# Fitting a minibinder to the surface of a CBS domain protein

The surface covered by this binder centred on a short, acidic stretch of helix and the loop running out of it, with hydrophobic side chains and exposed backbone groups close by. It belonged to a CBS domain protein from Gammaproteobacteria.

Target sequence: MTSPKILVRDHMKSAAYTFAPTTSVEEVVKTLVKNKIIGAPVIDADKKLLGFITEQDCLKQILNDSYYCEDRQNAEDIMRSNPLSVSPNDDIMKLAENMTQKLPKIYPVVEEGRVIGLITRHEVLKALSLARVQVCSTK

The binder was a 78-residue minibinder with three helices.

Starting sequence: SEEVFAYLRKVAEDYEAGQAIANHSKRIARRLLRQIRSGKLGEEERERAINHTRFLIRSFEALGMEYDAERFKRKLNQ

Here is the predicted structure of the unmutated complex.
């Protein structure tokens, strides 16, 4: 048997909010703000990952183009089109190492191209904190 | 090790820069398609805009942006 890992699948949360590529940026912003989420995947009808949009991506767009308001833009226009993602089988320790770099703070969890969840710094910290408590309590 | 950290930093820099370049290229492609469809371009200008759009589509394919490549192909052919 291999050494136990702390897996992404056991600590990820559902992707409660997703966007179609044709969702307007206005609606994306409203959804992120109303629901207090820092980012969400853009998916197709088969839940395949097409891109990812964060609050920061929306801020950059608003600051760069909001003055003119000339073109209606959709999620597909501002999304990260080849976003970094993680597998449900990935080791949370390795993800945590990446999160201490200038890599993303939130990742879509993808299996066979389909979004099955999200994992943020919060979920990673919680998982590592719980694992440390169990190790120390067993002596 | 130093080599692993150097690699991770390089990936981080490439990721953000790549997304910025990709989004800029998507904006250009949208503008070119609007110009092509407007009927306001002369024959030579229209051909150059079409060729420029085709170049951007190939770039999207090379960057693994298949959804964007396909959507701009469809729009160019409409």
């Amino acid at each position: 048997m291999t050494s136990p890992k702390i897996l992404v699948r056991d600590h990820m949360k559902s992707a409660a909010y997703t966007f179609a590529p044709t969702t307007s940026v206005e609606e994306v912003v409203k959804t992120l703000v109303k629901n207090k989420i820092i980012g969400a995947p853009v998916i197709d009808a088969d839940k395949k990952l097409l891109g990812f949009i964060t609050e920061q991506d929306c801020l950059k767009q608003i600051l760069n183009d909001s003055y003119y308001c000339e073109d209606r833009q959709n999620a597909e226009d501002i999304m990260r089109s080849n976003p970094l993602s993680v597998s449900p089988n990935d080791d949370i320790m390795k993800l945590a190492e990446n999160m201490t770099q200038k890599l993303p703070k939130i990742y879509p969890v993808v299996e066979e191209g389909r979004v099955i969840g999200l994992i943020t710094r919060h979920e990673v910290l919680k998982a590592l904190s719980l694992a440390r408590v169990q190790v120390c309590s067993t002596k | 090790s130093e080599e692993v950290f150097a690699y991770l930093r390089k990936v981080a820099e490439d990721y953000e820069a790549g997304q910025a370049i990709a989004n800029h290229s998507k904006r250009i492609a949208r503008r070119l398609l609007r110009q092509i469809r407007s009927g306001k371009l002369g024959e030579e200008e229209r051909e150059r805009a079409i060729n420029h759009t085709r170049f951007l589509i190939r770039s999207f394919e090379a960057l693994g942006m298949e959804y964007d490549a396909e959507r701009f192909k469809r729009k160019l052919n409409q």

On the target, the helical stretch comprised Glu76, Asp77 and Ile78, and the loop ran from Met79 to Leu84. The binder met them mainly with helices 1 and 3. All structures and changes in binding were computed, not measured. Each trial made one or two substitutions in the best design so far, called the incumbent, and was compared with it.

## Trial 1: K26G

Replacing Lys26 in binder helix 1 with glycine made the modelled interaction far weaker. The lysine had hydrogen-bonded to target Ser81 and to the backbone of target Glu76 and Met79, whereas the variant could not be placed reliably on the target. Glycine has no side chain to make those bonds and also destabilizes helices, so either effect may have contributed. Lys26 stayed.

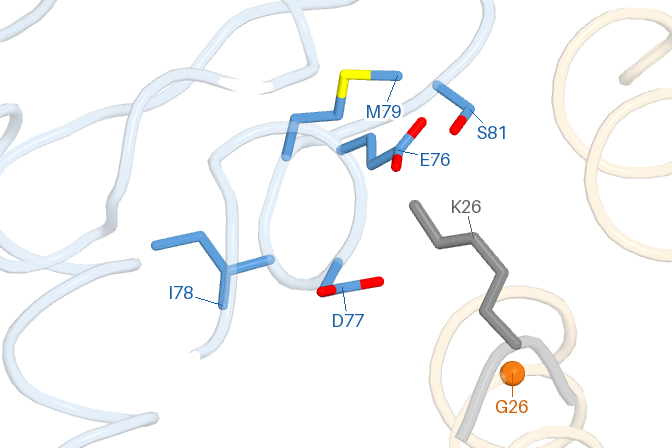
K26G with the old side chain in gray, the new residue in orange, and target Glu76, Asp77, Ile78, Met79 and Ser81 in blue. Only one of the repeated predictions is pictured each time, with dashes for its possible hydrogen bonds; only those that persist from model to model count as bonds in the text.

## Trial 2: L63A

With L63A, in binder helix 2, the modelled interaction grew stronger, and the variant became the incumbent. Leucine and alanine both hydrogen-bonded to target Asn82 through their backbone. Elsewhere, binder Lys26 gained packing against target Asp77, while binder Tyr15 and Gln19 lost contacts with target Pro83 and Ser81, respectively. A smaller side chain may have let the binder settle more comfortably.

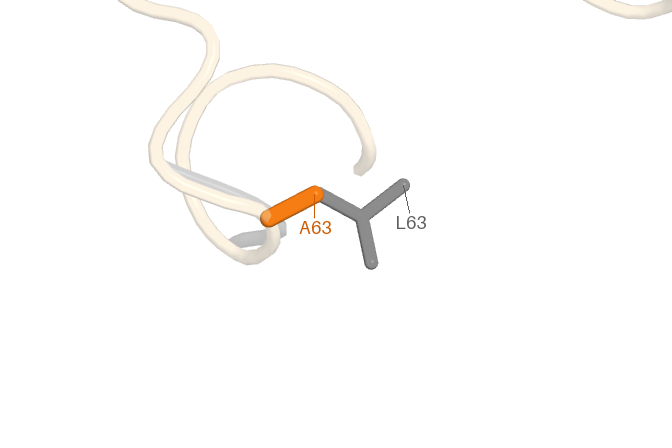
The L63A substitution, with no target residue near enough to be drawn.

## Trial 3: N23L

The substitution N23L, in binder helix 1, strengthened the modelled interaction and was carried forward. Asparagine had rested against target Ile78 and hydrogen-bonded to its backbone. Leucine kept only the packing, and binder Gln19 recovered its bond to the backbone of target Ser81. A hydrophobic partner for Ile78 was plausibly worth more than a polar bond that had to compete with water.

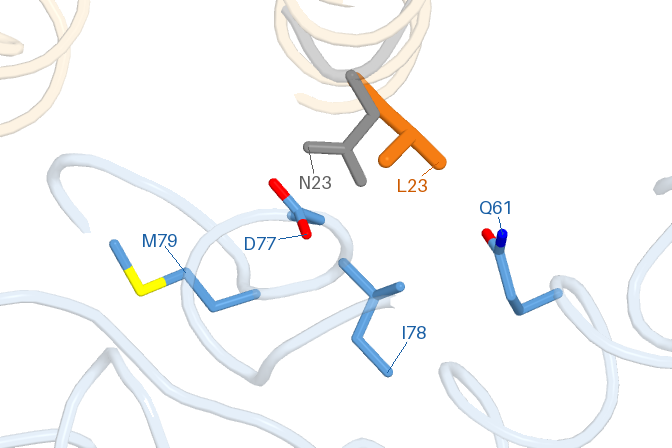
N23L beside target Gln61, Asp77, Ile78 and Met79.

## Trial 4: Y15M

Exchanging Tyr15 in binder helix 1 for methionine left the modelled interaction about the same, so the incumbent stood. Methionine lost the tyrosine's hydrogen bond to the backbone of target Leu84 but still lay against Leu84 and Pro104. This suggested that covering the hydrophobic patch mattered more than the bond, although a new salt bridge from binder Arg27 to target Glu70 may have offset a loss.

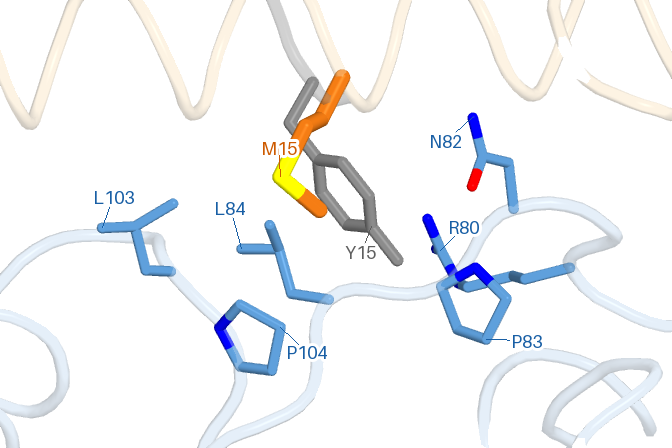
Y15M among target Arg80, Pro83, Leu84 and Pro104.

## Trial 5: R71M

When Arg71 in binder helix 3 became methionine, the modelled interaction weakened. Arginine had formed salt bridges with target Glu76 and Asp77 and a hydrogen bond to the Glu76 backbone. Methionine preserved only the packing against Glu76. A long side chain without a positive charge seemed insufficient for this acidic patch, and the arginine was retained.

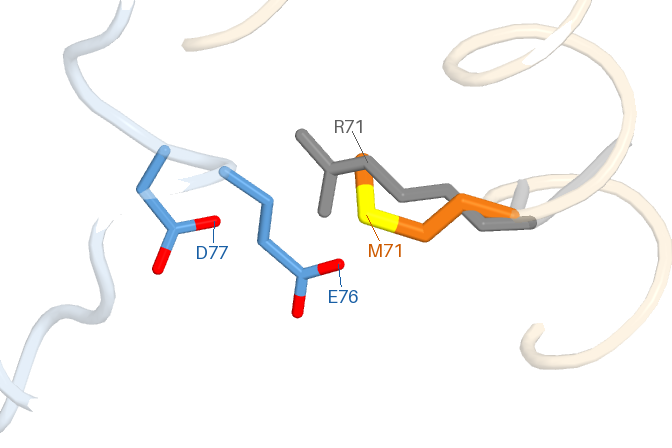
R71M opposite target Glu76 and Asp77.

## Trial 6: V4L

V4L, near the start of binder helix 1, made no appreciable difference to the modelled interaction and was not kept. Valine had only grazed target Glu97, and leucine did the same. The larger hydrophobic side chain apparently found nothing more to pack against.

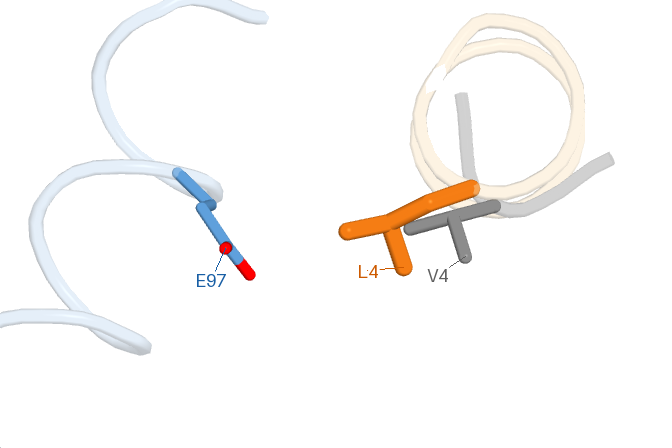
V4L near target Glu97.

## Trial 7: F5T and L23M

Together, F5T and L23M in binder helix 1 left the modelled interaction essentially unchanged, and neither was adopted. Phe5 had brushed target Thr100 and Gln101, while threonine brushed only Gln101. Methionine took over the leucine's packing against target Ile78. That fitted a preference for hydrophobic residues at position 23, though opposing effects of the two substitutions could not be excluded.

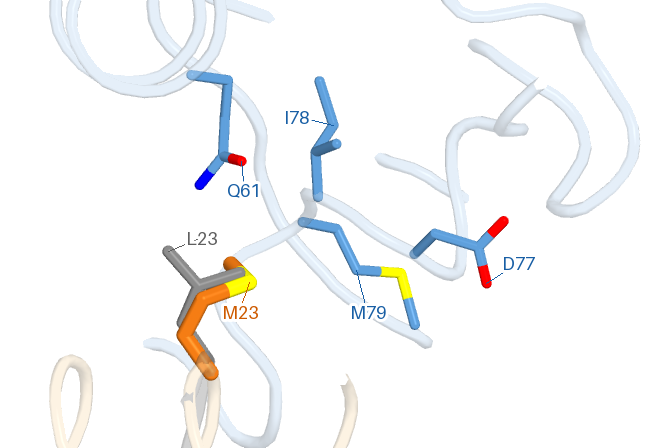
L23M with target Gln61, Asp77, Ile78 and Met79.

## Trial 8: R30K

After R30K in binder helix 1, the modelled interaction held steady. Like arginine, lysine packed against target Asp77, formed a salt bridge with it and hydrogen-bonded to the backbone of target Arg72. Either long, positive side chain appeared able to do this job, and the incumbent kept its arginine.

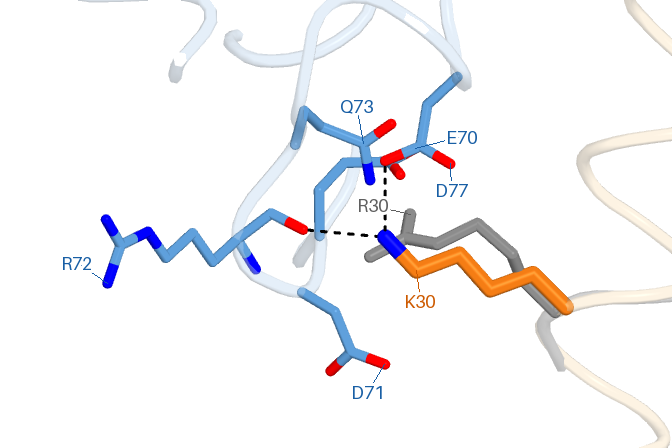
R30K alongside target Asp71, Arg72, Gln73 and Asp77.

## Trial 9: E2S

Changing Glu2 to serine at the start of binder helix 1 gave a stronger modelled interaction and a new incumbent. Neither residue made a lasting contact with the target, so the contacts did not explain the gain. An indirect effect of removing a negative charge was one possibility.

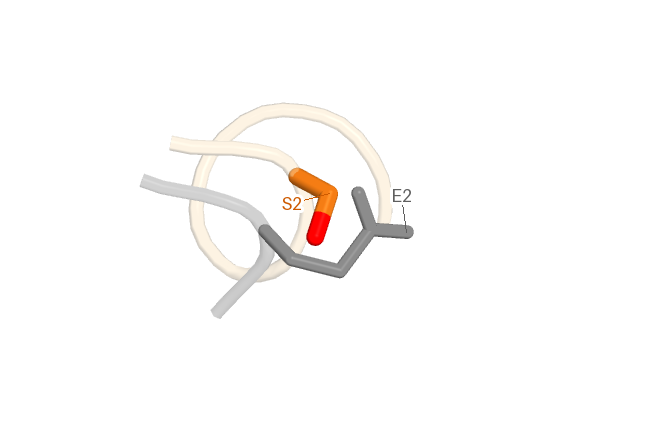
The E2S substitution, with no target residue within drawing range.

## Trial 10: A63S

Serine in place of Ala63, in binder helix 2, left the modelled interaction much as it was. The backbone hydrogen bond to target Asn82 persisted, and the added hydroxyl found no target partner. The position seemed to accept a small residue whether polar or not. Alanine remained.

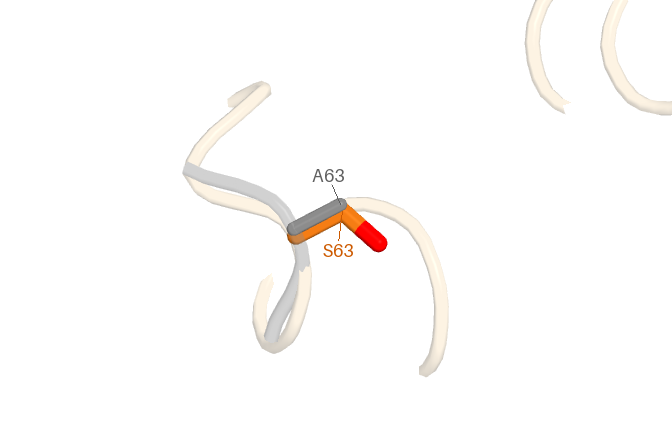
A63S, with no target residue close enough to appear.

## Trial 11: R27G and M65A

Combining R27G in binder helix 1 with M65A in the loop after helix 2 strengthened the modelled interaction, and both were carried forward. Glycine gave up the arginine's hydrogen bond to target Gln61. Methionine had packed against target Ser81, whereas alanine only skimmed Ser81 and Asn82. Binder Tyr67 and Arg71 also lost some contact with target Glu76. These losses did not explain the improvement, and neither substitution could be credited alone.

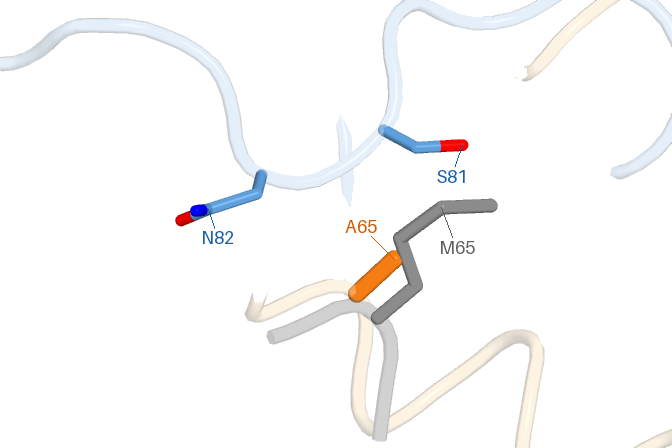
M65A next to target Ser81 and Asn82.

## Trial 12: A63L

Returning leucine to binder position 63 weakened the modelled interaction, so alanine stayed. Leucine made only glancing contact with target Asn82, whose hydrogen bond passed to the backbone of binder Gly64. Farther away, binder Phe5 lost its packing against target Gln101, as did binder Leu8 against target Glu97 and Gln101. Extra bulk may have shifted the whole binder. Alongside trials 2 and 10, this pointed to a preference for a small residue here.

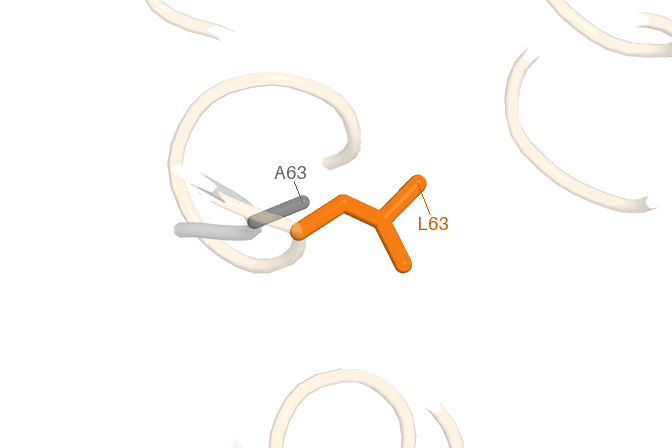
The A63L substitution, with the target's residues too distant to be drawn.

## Trial 13: A22Y

With tyrosine replacing Ala22 in binder helix 1, the modelled interaction became weaker, and the substitution was dropped. Alanine had scarcely reached target Ser81, while tyrosine packed against both Ser81 and Asn82. More contact was thus no guarantee of improvement. The large ring may have crowded this polar loop or shielded it from water without supplying hydrogen bonds.

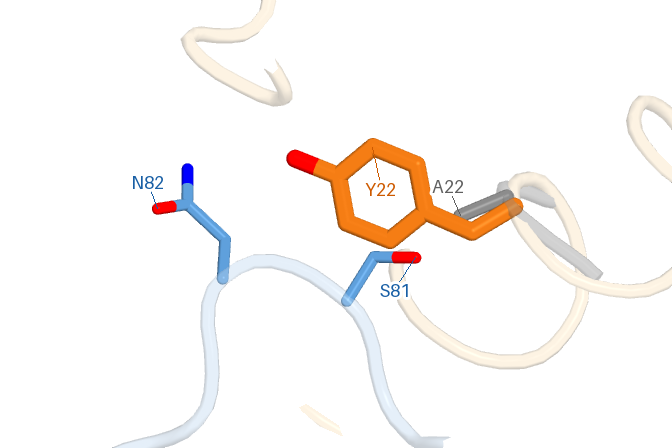
A22Y beside target Ser81 and Asn82.

## Trial 14: A22I and L23R

The helix 1 pair A22I and L23R made the modelled interaction far weaker and was discarded. Isoleucine, like alanine, only grazed target Ser81. Arginine formed a salt bridge with target Asp57 but abandoned the leucine's packing against target Ile78. Losing that hydrophobic contact was a plausible cause, as was added bulk at binder position 22, and the trial could not separate them.

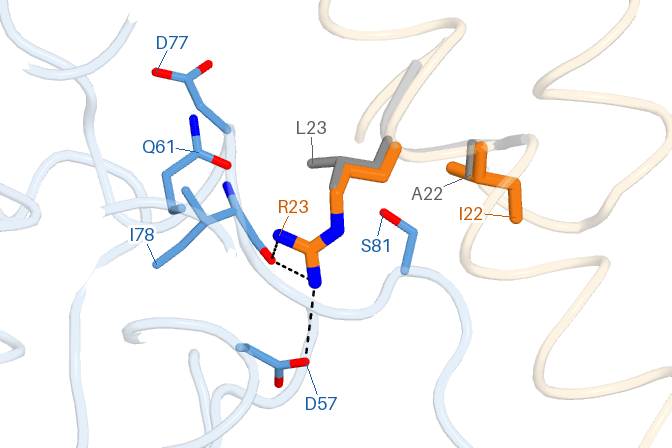
L23R and A22I with target Asp57, Gln61, Asp77, Ile78 and Ser81.

## Trial 15: D68Q

D68Q, in binder helix 3, produced a weaker modelled interaction. Glutamine kept the aspartate's hydrogen bond to target Ser81 and added a bond to the backbone of target Glu76. However, binder Lys26 lost its own bond to Ser81 and picked up contacts with target Asp77. The short, negative aspartate may have helped to position that lysine, and it stayed in the incumbent.

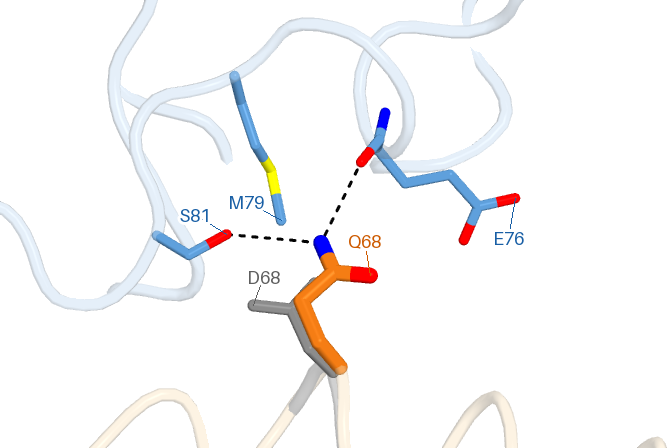
D68Q facing target Glu76, Met79 and Ser81.

## Trial 16: R46K

Swapping Arg46 for lysine in binder helix 2 had no clear effect on the modelled interaction. Neither residue held a steady contact with the target, although binder Tyr15 lost its packing against target Pro104 in the variant. The result was consistent with a charge-preserving change away from the interface, and the incumbent stood.

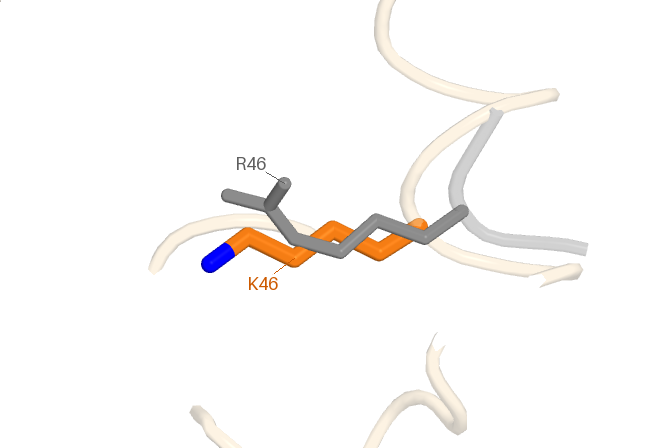
R46K, with no target residue near enough to be shown.

## Trial 17: N51E

With N51E, also in binder helix 2, the modelled interaction stayed level with the incumbent's. Neither asparagine nor glutamate engaged the target consistently. A salt bridge appeared between binder Arg31 and target Glu70 without evident benefit, perhaps because water competes well for such charges. Asn51 was kept.

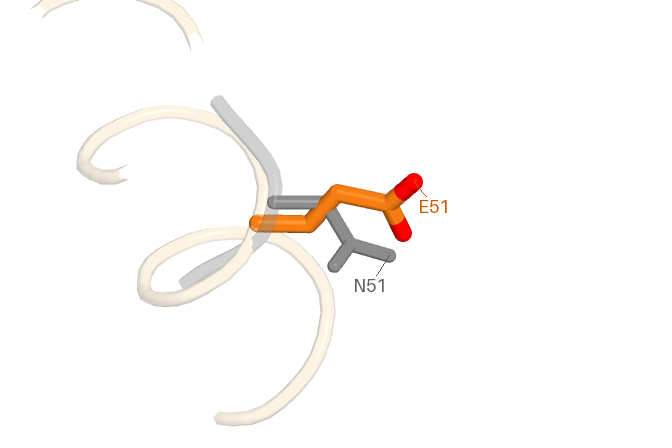
The N51E substitution, with no target residue in drawing range.

## Trial 18: Y15F and Y67F

Converting binder Tyr15 in helix 1 and Tyr67 in helix 3 to phenylalanine weakened the modelled interaction greatly. Phe15 still lay against target Leu84 but lost the hydrogen bond to its backbone and the packing against target Pro83 and Pro104. Phe67 kept contact with target Pro21, Leu50 and Met79, and rested against Glu76 instead of hydrogen-bonding to it.

Because methionine had been tolerated at position 15 without a hydrogen bond, suspicion fell on the missing Tyr67 hydroxyl or the reduced packing of Phe15. Neither substitution was tested alone, and both tyrosines stayed.

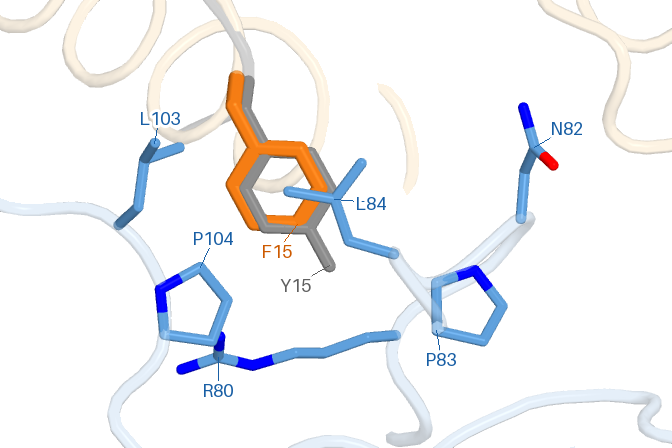
Y15F among target Arg80, Pro83, Leu84 and Pro104.

## Trial 19: E16Q and R71E

E16Q in binder helix 1, together with R71E in helix 3, left the modelled interaction far weaker, and neither was kept. Glu16 had formed a salt bridge with target Arg80, and Arg71 had paired with target Glu76 and Asp77. No reliable bound arrangement emerged for the variant. Repulsion between the new glutamate and the acidic patch would fit trial 5, but neutralizing Glu16 may also have contributed.

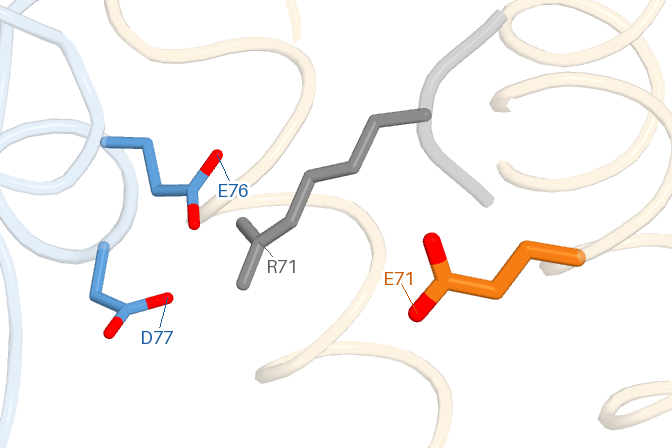
R71E near target Glu76 and Asp77, with the variant laid onto the incumbent's pose.

## The final design

The best design was the incumbent established in trial 11, carrying E2S, N23L, R27G, L63A and M65A. Its modelled interaction was far stronger than that of the starting design, and its interface was predicted with confidence.

Final sequence: SSEVFAYLRKVAEDYEAGQAIALHSKGIARRLLRQIRSGKLGEEERERAINHTRFLIRSFEAAGAEYDAERFKRKLNQ

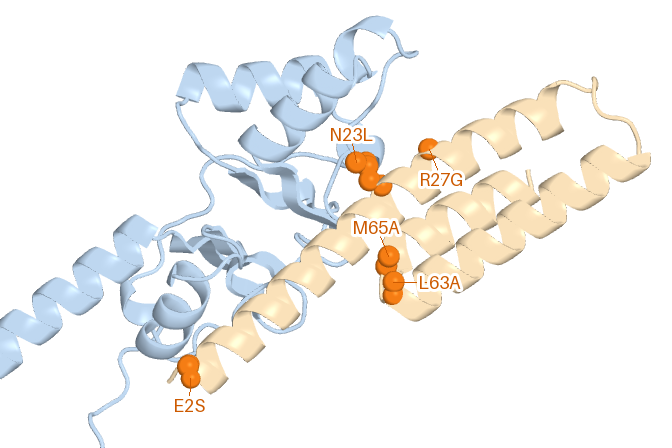
The whole final complex, with the target in pale blue, the binder in pale orange and the side chains that differ from the start as orange spheres.

## What this target wants from a binder

Around target Glu76 and Asp77, the predictions favored long, positive side chains: Arg71, arginine or lysine at binder position 30, and Lys26, which bonded to the target backbone. Binder Lys26 and Asp68 shared target Ser81 as a partner, and aspartate fared better there than glutamine.

They also favored hydrophobic cover for target Ile78, from leucine or perhaps methionine at binder position 23, and for target Leu84 and Pro104, from tyrosine or methionine at position 15. Binder Tyr67 combined packing against target Pro21, Leu50 and Met79 with a hydrogen bond to Glu76. In the final model, binder Glu16 and Gln19 met target Arg80, while binder Phe5, Leu8, Arg9 and Ala12 lay along the target between Glu97 and Leu103, although none of these was changed on its own.

Beside target Ser81 and Asn82, the predictions favored small binder residues: alanine or serine at position 63 and alanine at 22, with less direct support for alanine at 65. They argued against bulk at 22 or 63, glycine at 26 and loss of the positive charge at 71. On the evidence of paired substitutions only, they also disfavored arginine at 23 and removal of both tyrosine hydroxyls.